Biochemist: The starting design is a 94-residue minibinder, and its target is an HPr domain-containing protein from Robinsoniella.

The target reads: MITYKRWKGGKLMTKMPVNFQSPEDIIKFVNIVSSYDYDVDLKCGHYVVDAKSLVSAFTLSNSTNIEMQIHGDDCNELLVHVAEYLCN

The binder reads: SSKLGNGGLPPPEGFKVLEDWLKEVAKKVSDKEMKEIIKEIMKLVKQAVKMIKEEMERLKKGRGSKKVRREIARKDERYIRLLKKLLRLLKANQ

Here is the predicted structure of the unmutated complex.
């Protein structure tokens, strides 16, 4: 598992590869992410979608190489709660 | 939420996966409440897909609407509530 941090506009951004096995995984993931104030995106190729939008996240349900992008400092609690979706 | 690619709109192609999953769940459940929830989710999904496709066409012509994009987001919130309820009911019937 590879985690990247970089500054973007004066904020840290954490990048984590993620994998979803079913629509149920996406629903659970979006629920968890929506409970936090971080701006969170999912990137796949040229698509960047809001990870808090269930409709947007479903567009990636058959995709590989999905990257979660978390904007902000100190996102460790969020990472713990989504750990089952992080790629090994 | 609206970063790149599709003008901030969810690509409508992913709704096929959600529809297929809901159809499979509907085959397995006999509970009337769960069937009504699935029906409502499918209705909202069809409405959202139509709105997204129409807004994508307007965006290509430079005529996008923040009001339409907000309405799409409101349907998203409703989907989350209904899907949470469906998942709770599915777990209770296991």
């Amino acid at each position: 598992m590879i985690t990247y941090k970089r500054w973007k506009g004066g904020k840290l951004m954490t990048k984590m590869p993620v994998n979803f096995q079913s629509p149920e995984d996406i629903i659970k993931f979006v629920n968890i992410v929506s409970s936090y104030d971080y701006d969170v995106d999912l990137k796949c190729g040229h698509y960047v979608v809001d990870a808090k939008s269930l409709v947007s996240a479903f567009t990636l349900s058959n995709s590989t190489n999905i990257e979660m992008q978390i904007h902000g400092d100190d996102c460790n609690e969020l990472l713990v709660h989504v750990a089952e979706y992080l790629c090994n | 939420s609206s970063k790149l690619g599709n003008g901030g709109l969810p690509p409508p192609e992913g709704f096929k996966v959600l529809e297929d999953w809901l159809k499979e769940v509907a085959k397995k459940v006999s509970d009337k409440e769960m069937k009504e929830i699935i029906k409502e989710i499918m209705k909202l999904v069809k409405q959202a897909v139509k709105m997204i496709k129409e807004e994508m066409e307007r965006l290509k012509k430079g005529r996008g609407s923040k009001k339409v994009r907000r309405e799409i987001a409101r349907k998203d919130e409703r989907y989350i509530r209904l899907l949470k309820k469906l998942l709770r009911l599915l777990k209770a019937n296991q």

How do they sit together?

Structural biologist: The predictions cannot place this binder on the target with any certainty. None of these binders has been made or assayed, so all structures and outcomes are computed. Each trial is compared with the incumbent, the best design so far, and mutations are always in the binder.

Biochemist: Take W21F in helix 1 with D76L in helix 3, where neither original residue has a known partner. Would this variant lose grip?

Structural biologist: Yes, its predicted grip loosens. Its placement is also uncertain, so contacts cannot tell us whether the smaller ring or the lost charge is responsible.

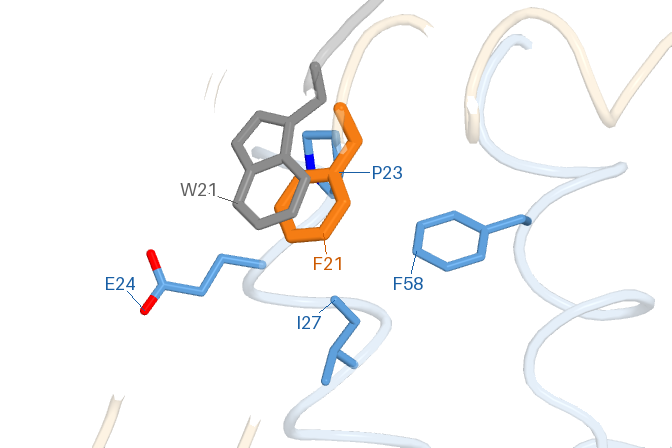
W21F near target Pro23, Glu24, Ile27 and Phe58, with the old side chain gray, the new one orange and target residues blue. In every panel, a dashed line is a polar contact in that particular model; the text follows the consensus of the predictions, so the two can differ.

Biochemist: Does K84Q, which removes a charge from helix 3 of the still unplaced start, make a better binder?

Structural biologist: No, it is predicted to be much the same. The glutamine has no reliable contacts to interpret either, and the start remains the incumbent.

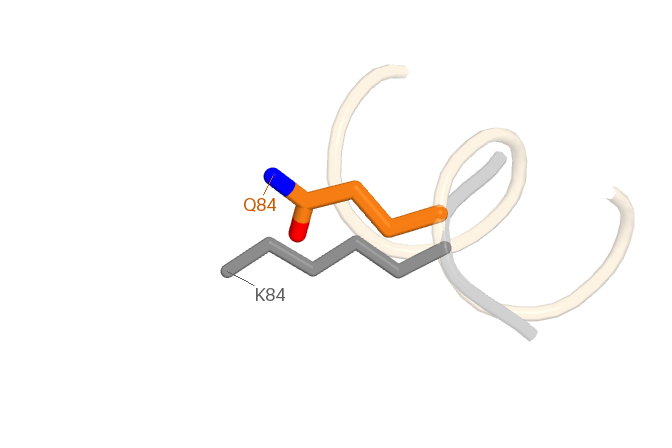
K84Q, with the old binder laid onto the new pose and no target residue close enough to draw.

Biochemist: With L18Q in helix 1 and K84R in helix 3, again without known partners, does the binder hold on more tightly?

Structural biologist: Seemingly not; its modelled grip loosens, and it still finds no definite seat. Trading a hydrophobic leucine for polar glutamine may be costly, but the two mutations cannot be separated.

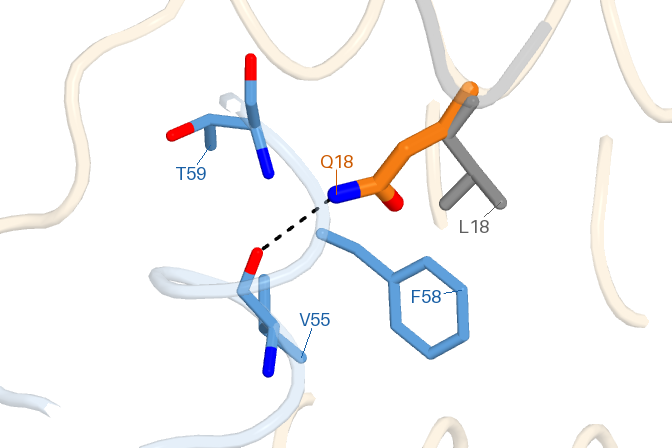
L18Q near target Val55, Phe58 and Thr59, with the old binder laid onto the new pose.

Biochemist: L87V shortens a helix 3 leucine whose contacts are likewise unknown. Is affinity likely to rise or fall?

Structural biologist: It is predicted to rise, and this becomes the incumbent. The binder now has a defined position, with its Val87 against target Glu24, Ile27 and Lys28. The shorter side chain may let helix 3 settle against that patch.

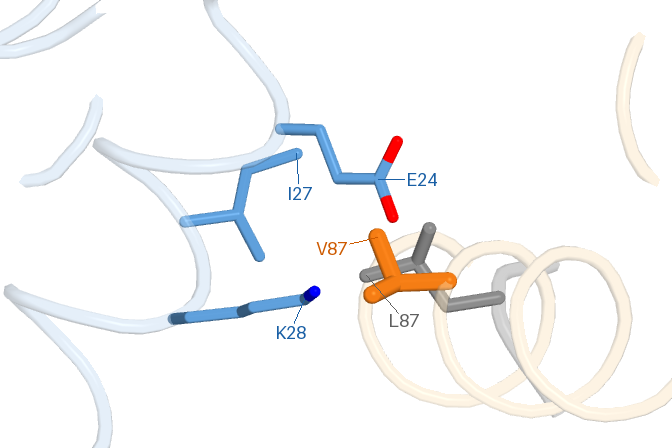
L87V beside target Glu24, Ile27 and Lys28.

Biochemist: Binder Leu18 now rests on target Phe58, and binder Tyr79, in helix 3, on target Val55. Would L18M with Y79I lose grip?

Structural biologist: No, the predicted grip tightens greatly, and both mutations carry forward. Met18 still meets target Phe58, while Ile79 has no lasting contact. Flexible methionine may fit the ring better, or removing the bulky tyrosine may relieve crowding; neither can take sole credit.

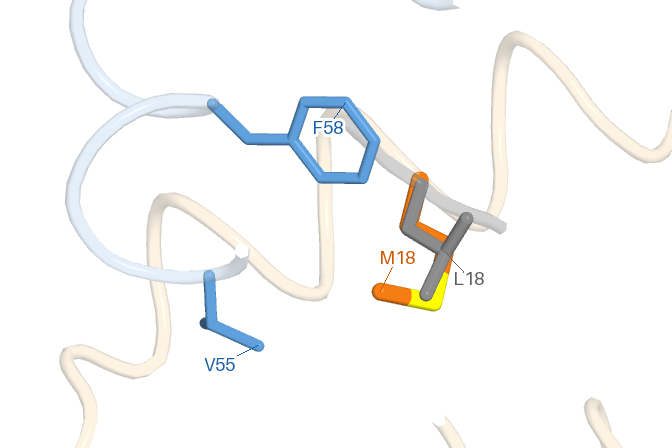
L18M beside target Val55 and Phe58.

Biochemist: In binder helix 1, Phe15 lies against target Val55, which binder Asp76 only grazes. Do F15I and D76W make a better binder?

Structural biologist: No, a far worse one by prediction, and its placement becomes uncertain. Losing the phenyl ring may remove useful packing, or tryptophan may crowd the same target valine.

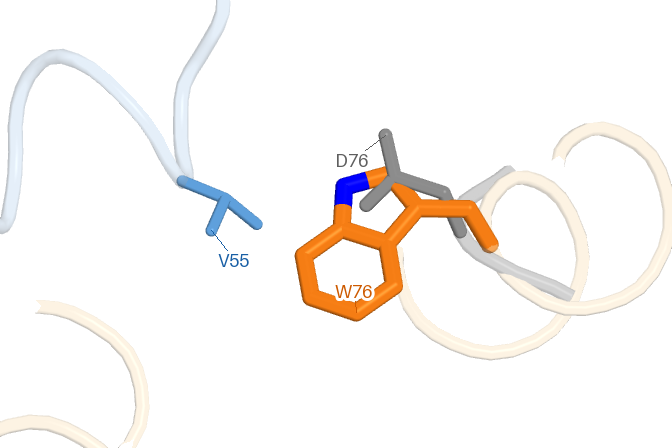
D76W near target Val55, with the variant laid onto the earlier design's pose.

Biochemist: Leu4, in the binder's opening loop, touches target Tyr47 and Val49 and shares a backbone hydrogen bond with target Val48. Does L4I hold on more tightly?

Structural biologist: Seemingly not; the computed grip stays similar, so leucine stays. Ile4 loses the target Val49 contact but keeps the others. Probably the backbone pairing matters more than where the side chain branches.

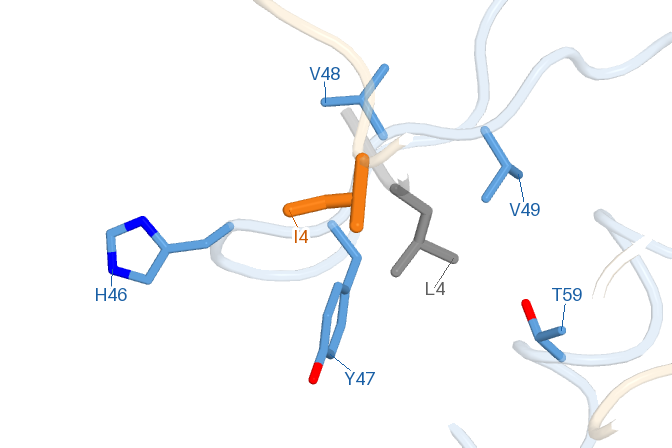
L4I among target His46, Tyr47, Val48, Val49 and Thr59.

Biochemist: Gly14, in binder helix 1, brushes target Val55, Phe58 and Thr59, and binder Met18 leans on that same phenylalanine. How would you assess G14S with M18F?

Structural biologist: A large loss of affinity is expected, and the binder no longer docks convincingly. Both mutations add bulk to one helix face, which may leave too little room against the target, though either could be responsible.

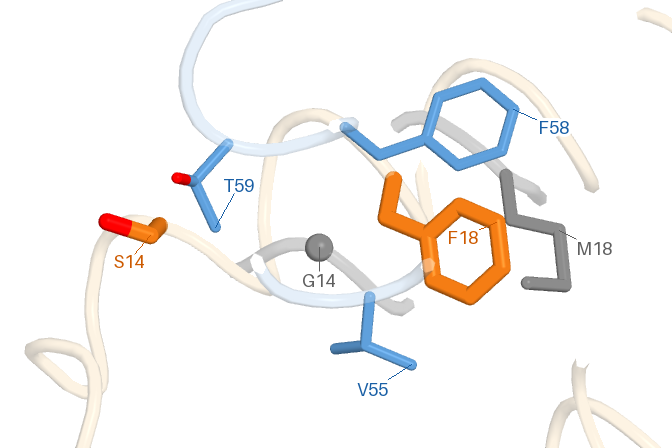
M18F and G14S near target Val55, Phe58 and Thr59.

Biochemist: Ile80, in binder helix 3, sits against target Leu54. Would I80D lose grip?

Structural biologist: No, its predicted grip becomes far tighter, making it the incumbent. Asp80 hydrogen-bonds to the backbone of target Leu54 and Val55 and nestles against that valine. These residues begin a helix, where free backbone NH groups welcome a carboxylate, which probably explains the gain.

The pose also shifts. Binder Pro11, Phe15 and Val17 gain contacts with target Tyr47, Thr59 and Asn62, respectively. Binder Pro10 and Pro11 leave target Val55, and Pro11 also leaves target Ser56.

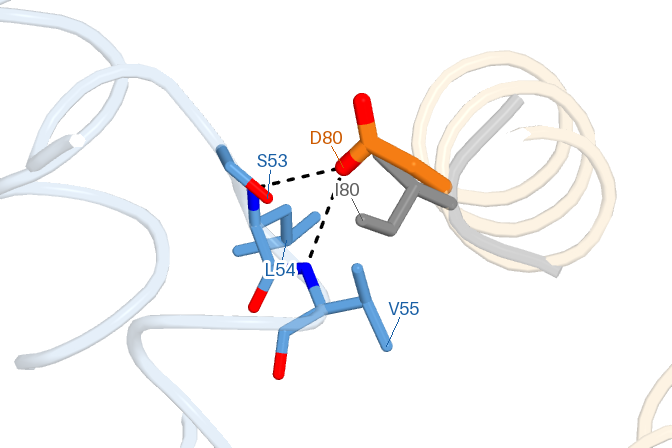
I80D beside target Ser53, Leu54 and Val55, with the old binder laid onto the new pose.

Biochemist: So Val17, in binder helix 1, touches target Asn62, as well as Phe58. Does V17N make a better binder?

Structural biologist: No, the prediction is a worse one. Asn17 hydrogen-bonds to target Ser61 but gives up the valine's packing. A bond that competes with water may not repay the lost hydrophobic contact.

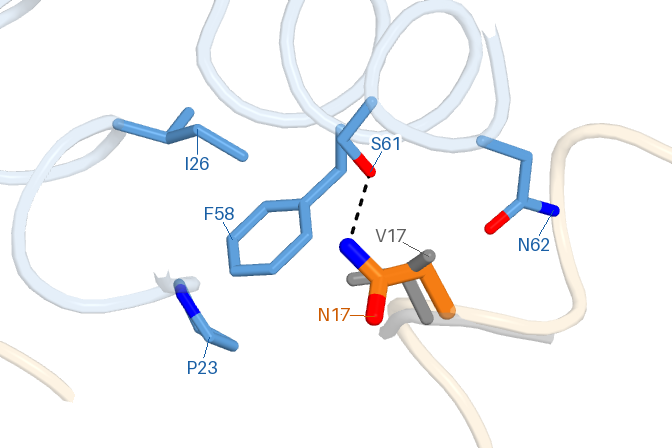
V17N among target Pro23, Ile26, Phe58, Ser61 and Asn62.

Biochemist: Ser2, in the binder's loop, has no consistent partner. Does S2L hold on more tightly?

Structural biologist: Seemingly not; the modelled grip is similar, and the incumbent stands. Leu2 reaches target His46, while binder Leu4 slips off target Val49, so the changes may offset each other.

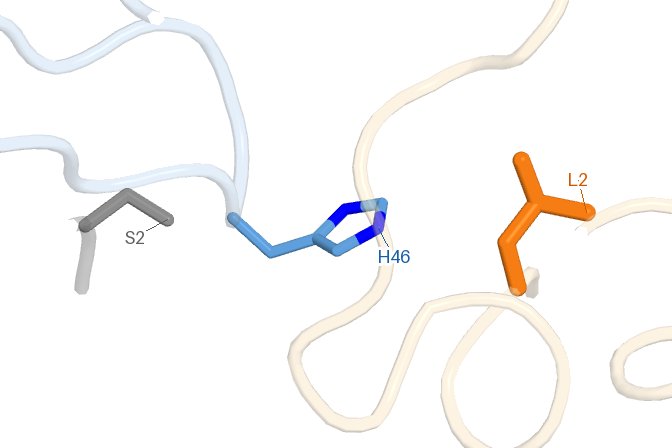
S2L near target His46, with the old binder laid onto the new pose.

Biochemist: Binder Ile79 now contacts target Val55. Binder Lys84 lies along target Leu54 and hydrogen-bonds to the backbone of target Lys52. Is I79M with K84I likely to gain or lose affinity?

Structural biologist: It is predicted to lose affinity. Met79 keeps the valine contact, but Ile84 disengages. Binder Pro10 gains target Thr59, and binder Pro11 gains target Thr59 and Leu60, apparently without compensating. Isoleucine's side chain cannot donate lysine's hydrogen bond, a plausible cause that this pair does not isolate.

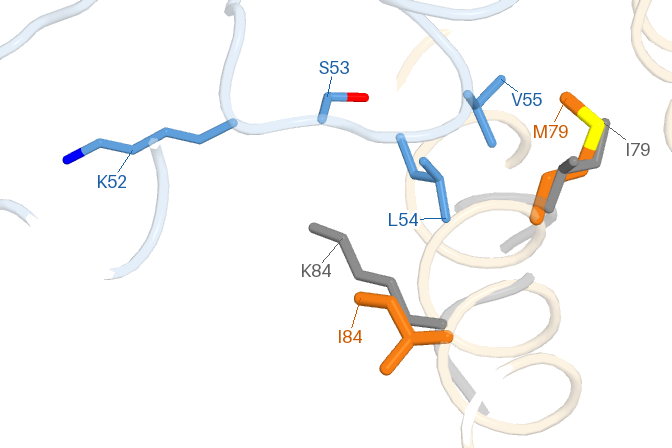
K84I and I79M beside target Lys52, Ser53, Leu54 and Val55.

Biochemist: Binder Leu4 pairs with target Val48 and touches Val49, while binder Met18 spans target Val55 and Phe58. Would L4I with M18L lose grip?

Structural biologist: No, its predicted grip stays about the same, and neither is kept. Ile4 retains only the backbone bond, Leu18 retains target Phe58, and binder Leu83 moves from target Val55 to Phe58. Leucine thus seems adequate at 18, hinting that Y79I mattered in the earlier pair, although the pose has since changed.

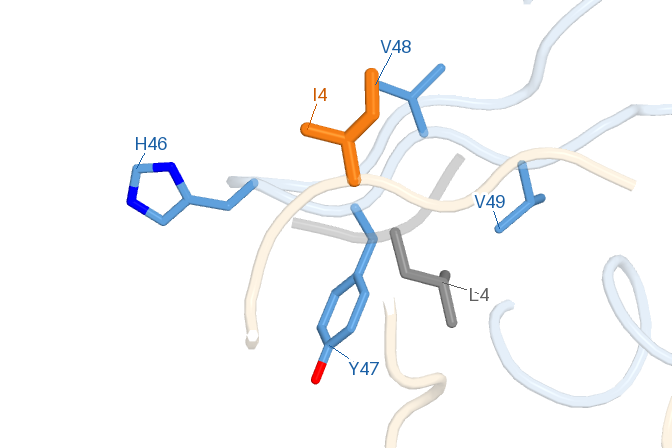
L4I beside target His46, Tyr47, Val48 and Val49.

Biochemist: Now change that same Leu4 along with Pro10, a binder loop residue currently without a stable contact. Does L4Y with P10L hold on more tightly?

Structural biologist: Seemingly yes; predicted binding improves, and both join the incumbent. Tyr4 keeps just the backbone bond to target Val48. Leu10 covers target Ser56 and Thr59, and binder Pro11 adds target Thr59 and Leu60. The extra loop packing may explain the gain, but P10L is not tried alone.

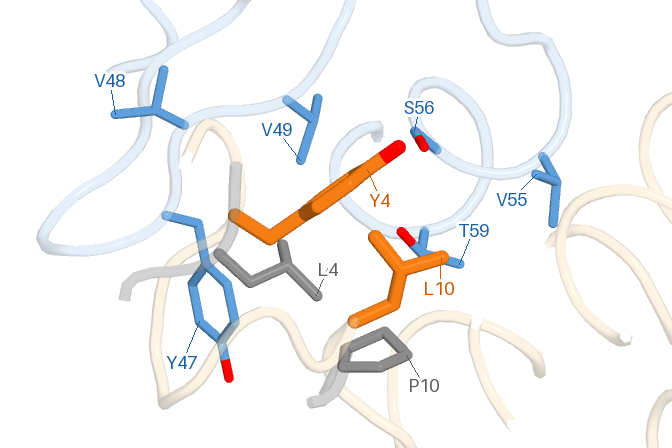
L4Y and P10L among target Tyr47, Val48, Val49, Val55, Ser56 and Thr59.

Biochemist: Binder Asp80 touches target Ser53 and Val55 while bonding to the start of the target helix. Binder Arg88, also in helix 3, has no regular partner. How would you assess D80E with R88K?

Structural biologist: Affinity is expected to hold, leaving the incumbent in place. Glu80 preserves those backbone bonds, adds a hydrogen bond to target Ser53 and touches target Leu54, while Lys88 stays unengaged. Either carboxylate seems to serve, with glutamate's flexibility perhaps offsetting its extra contacts.

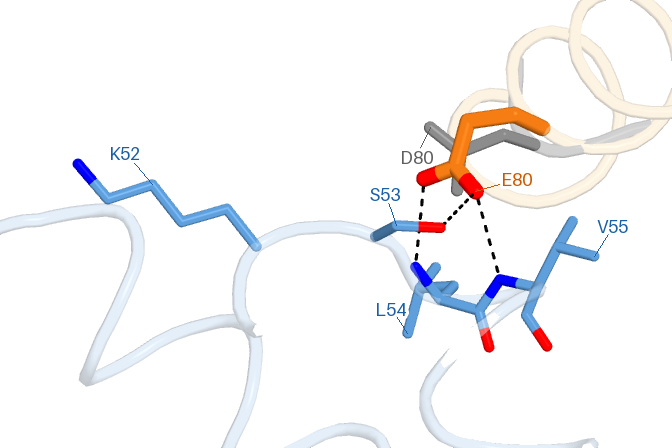
D80E beside target Lys52, Ser53, Leu54 and Val55.

Biochemist: Gly5, in the binder's loop, just skims target His46. Does G5Y make a better binder?

Structural biologist: No, it is computed to be much the same, so glycine stays. Tyr5 does lean on the histidine, but as with S2L, covering that residue seems to bring little.

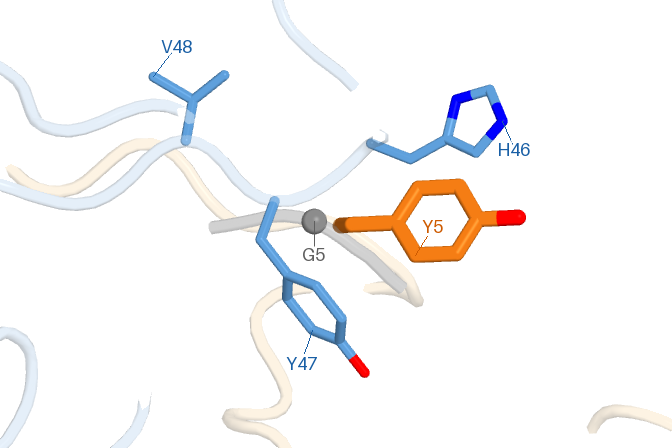
G5Y near target His46, Tyr47 and Val48.

Biochemist: In the same loop, binder Lys3 forms salt bridges with target Asp39 and Asp41 and pairs its backbone with target Val48. Does K3L hold on more tightly?

Structural biologist: Seemingly not; the predicted grip stays similar, and lysine is retained. Leu3 keeps none of those interactions steadily, so the contacts do not explain the result. Salt bridges exposed to water may simply contribute little.

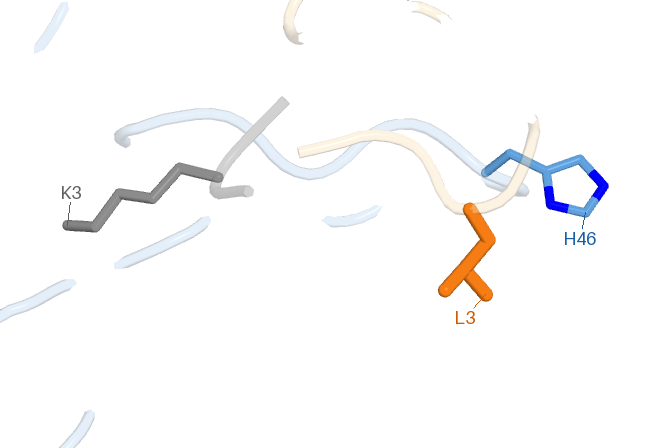
K3L near target His46, with the old binder laid onto the new pose.

Biochemist: Which design ranks best overall?

Structural biologist: The one carrying L4Y, P10L, L18M, Y79I, I80D and L87V. It is predicted to bind far better than the start, with a confidently modelled interface.

Its sequence is: SSKYGNGGLLPPEGFKVMEDWLKEVAKKVSDKEMKEIIKEIMKLVKQAVKMIKEEMERLKKGRGSKKVRREIARKDERIDRLLKKLVRLLKANQ

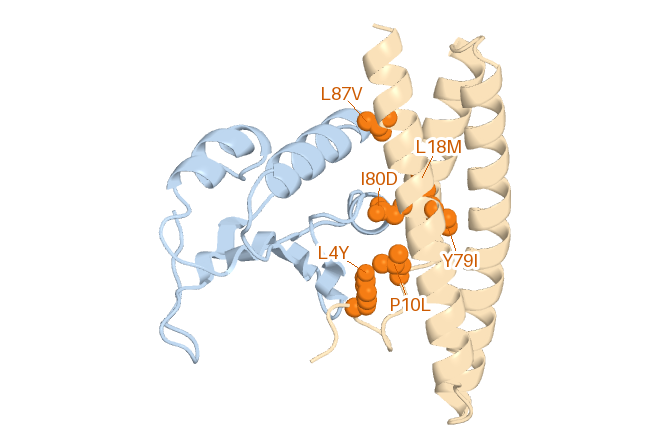
The whole final complex, with the target pale blue, the binder pale orange and side chains that differ from the start as orange spheres.

Biochemist: What does this target want from a binder?

Structural biologist: The predictions favor a polar anchor surrounded by well-fitted hydrophobic packing. In binder helix 3, that means aspartate or glutamate at 80, facing the backbone of target Leu54 and Val55, and probably lysine at 84 for the backbone of target Lys52. Compact Val87 suits target Ile27, while binder Ile79 and Leu83 flank target Val55.

In helix 1, they favor nonpolar side chains around target Val55 and Phe58: Phe15, Val17, methionine or leucine at 18, and Trp21, which also reaches target Pro23 and Ile27. The binder's loop pairs its backbone with target Val48, tolerates several side chains at 4, and sets Leu10 and Pro11 against target Thr59.

The predictions argue against isoleucine at 80 and asparagine at 17. On the weaker evidence of paired mutations, they also discourage added bulk at 14, 18 or 76, a polar residue at 18, smaller side chains at 15 or 21, and isoleucine at 84. Extra packing against target His46 and the salt bridges from binder Lys3 bring no clear predicted benefit.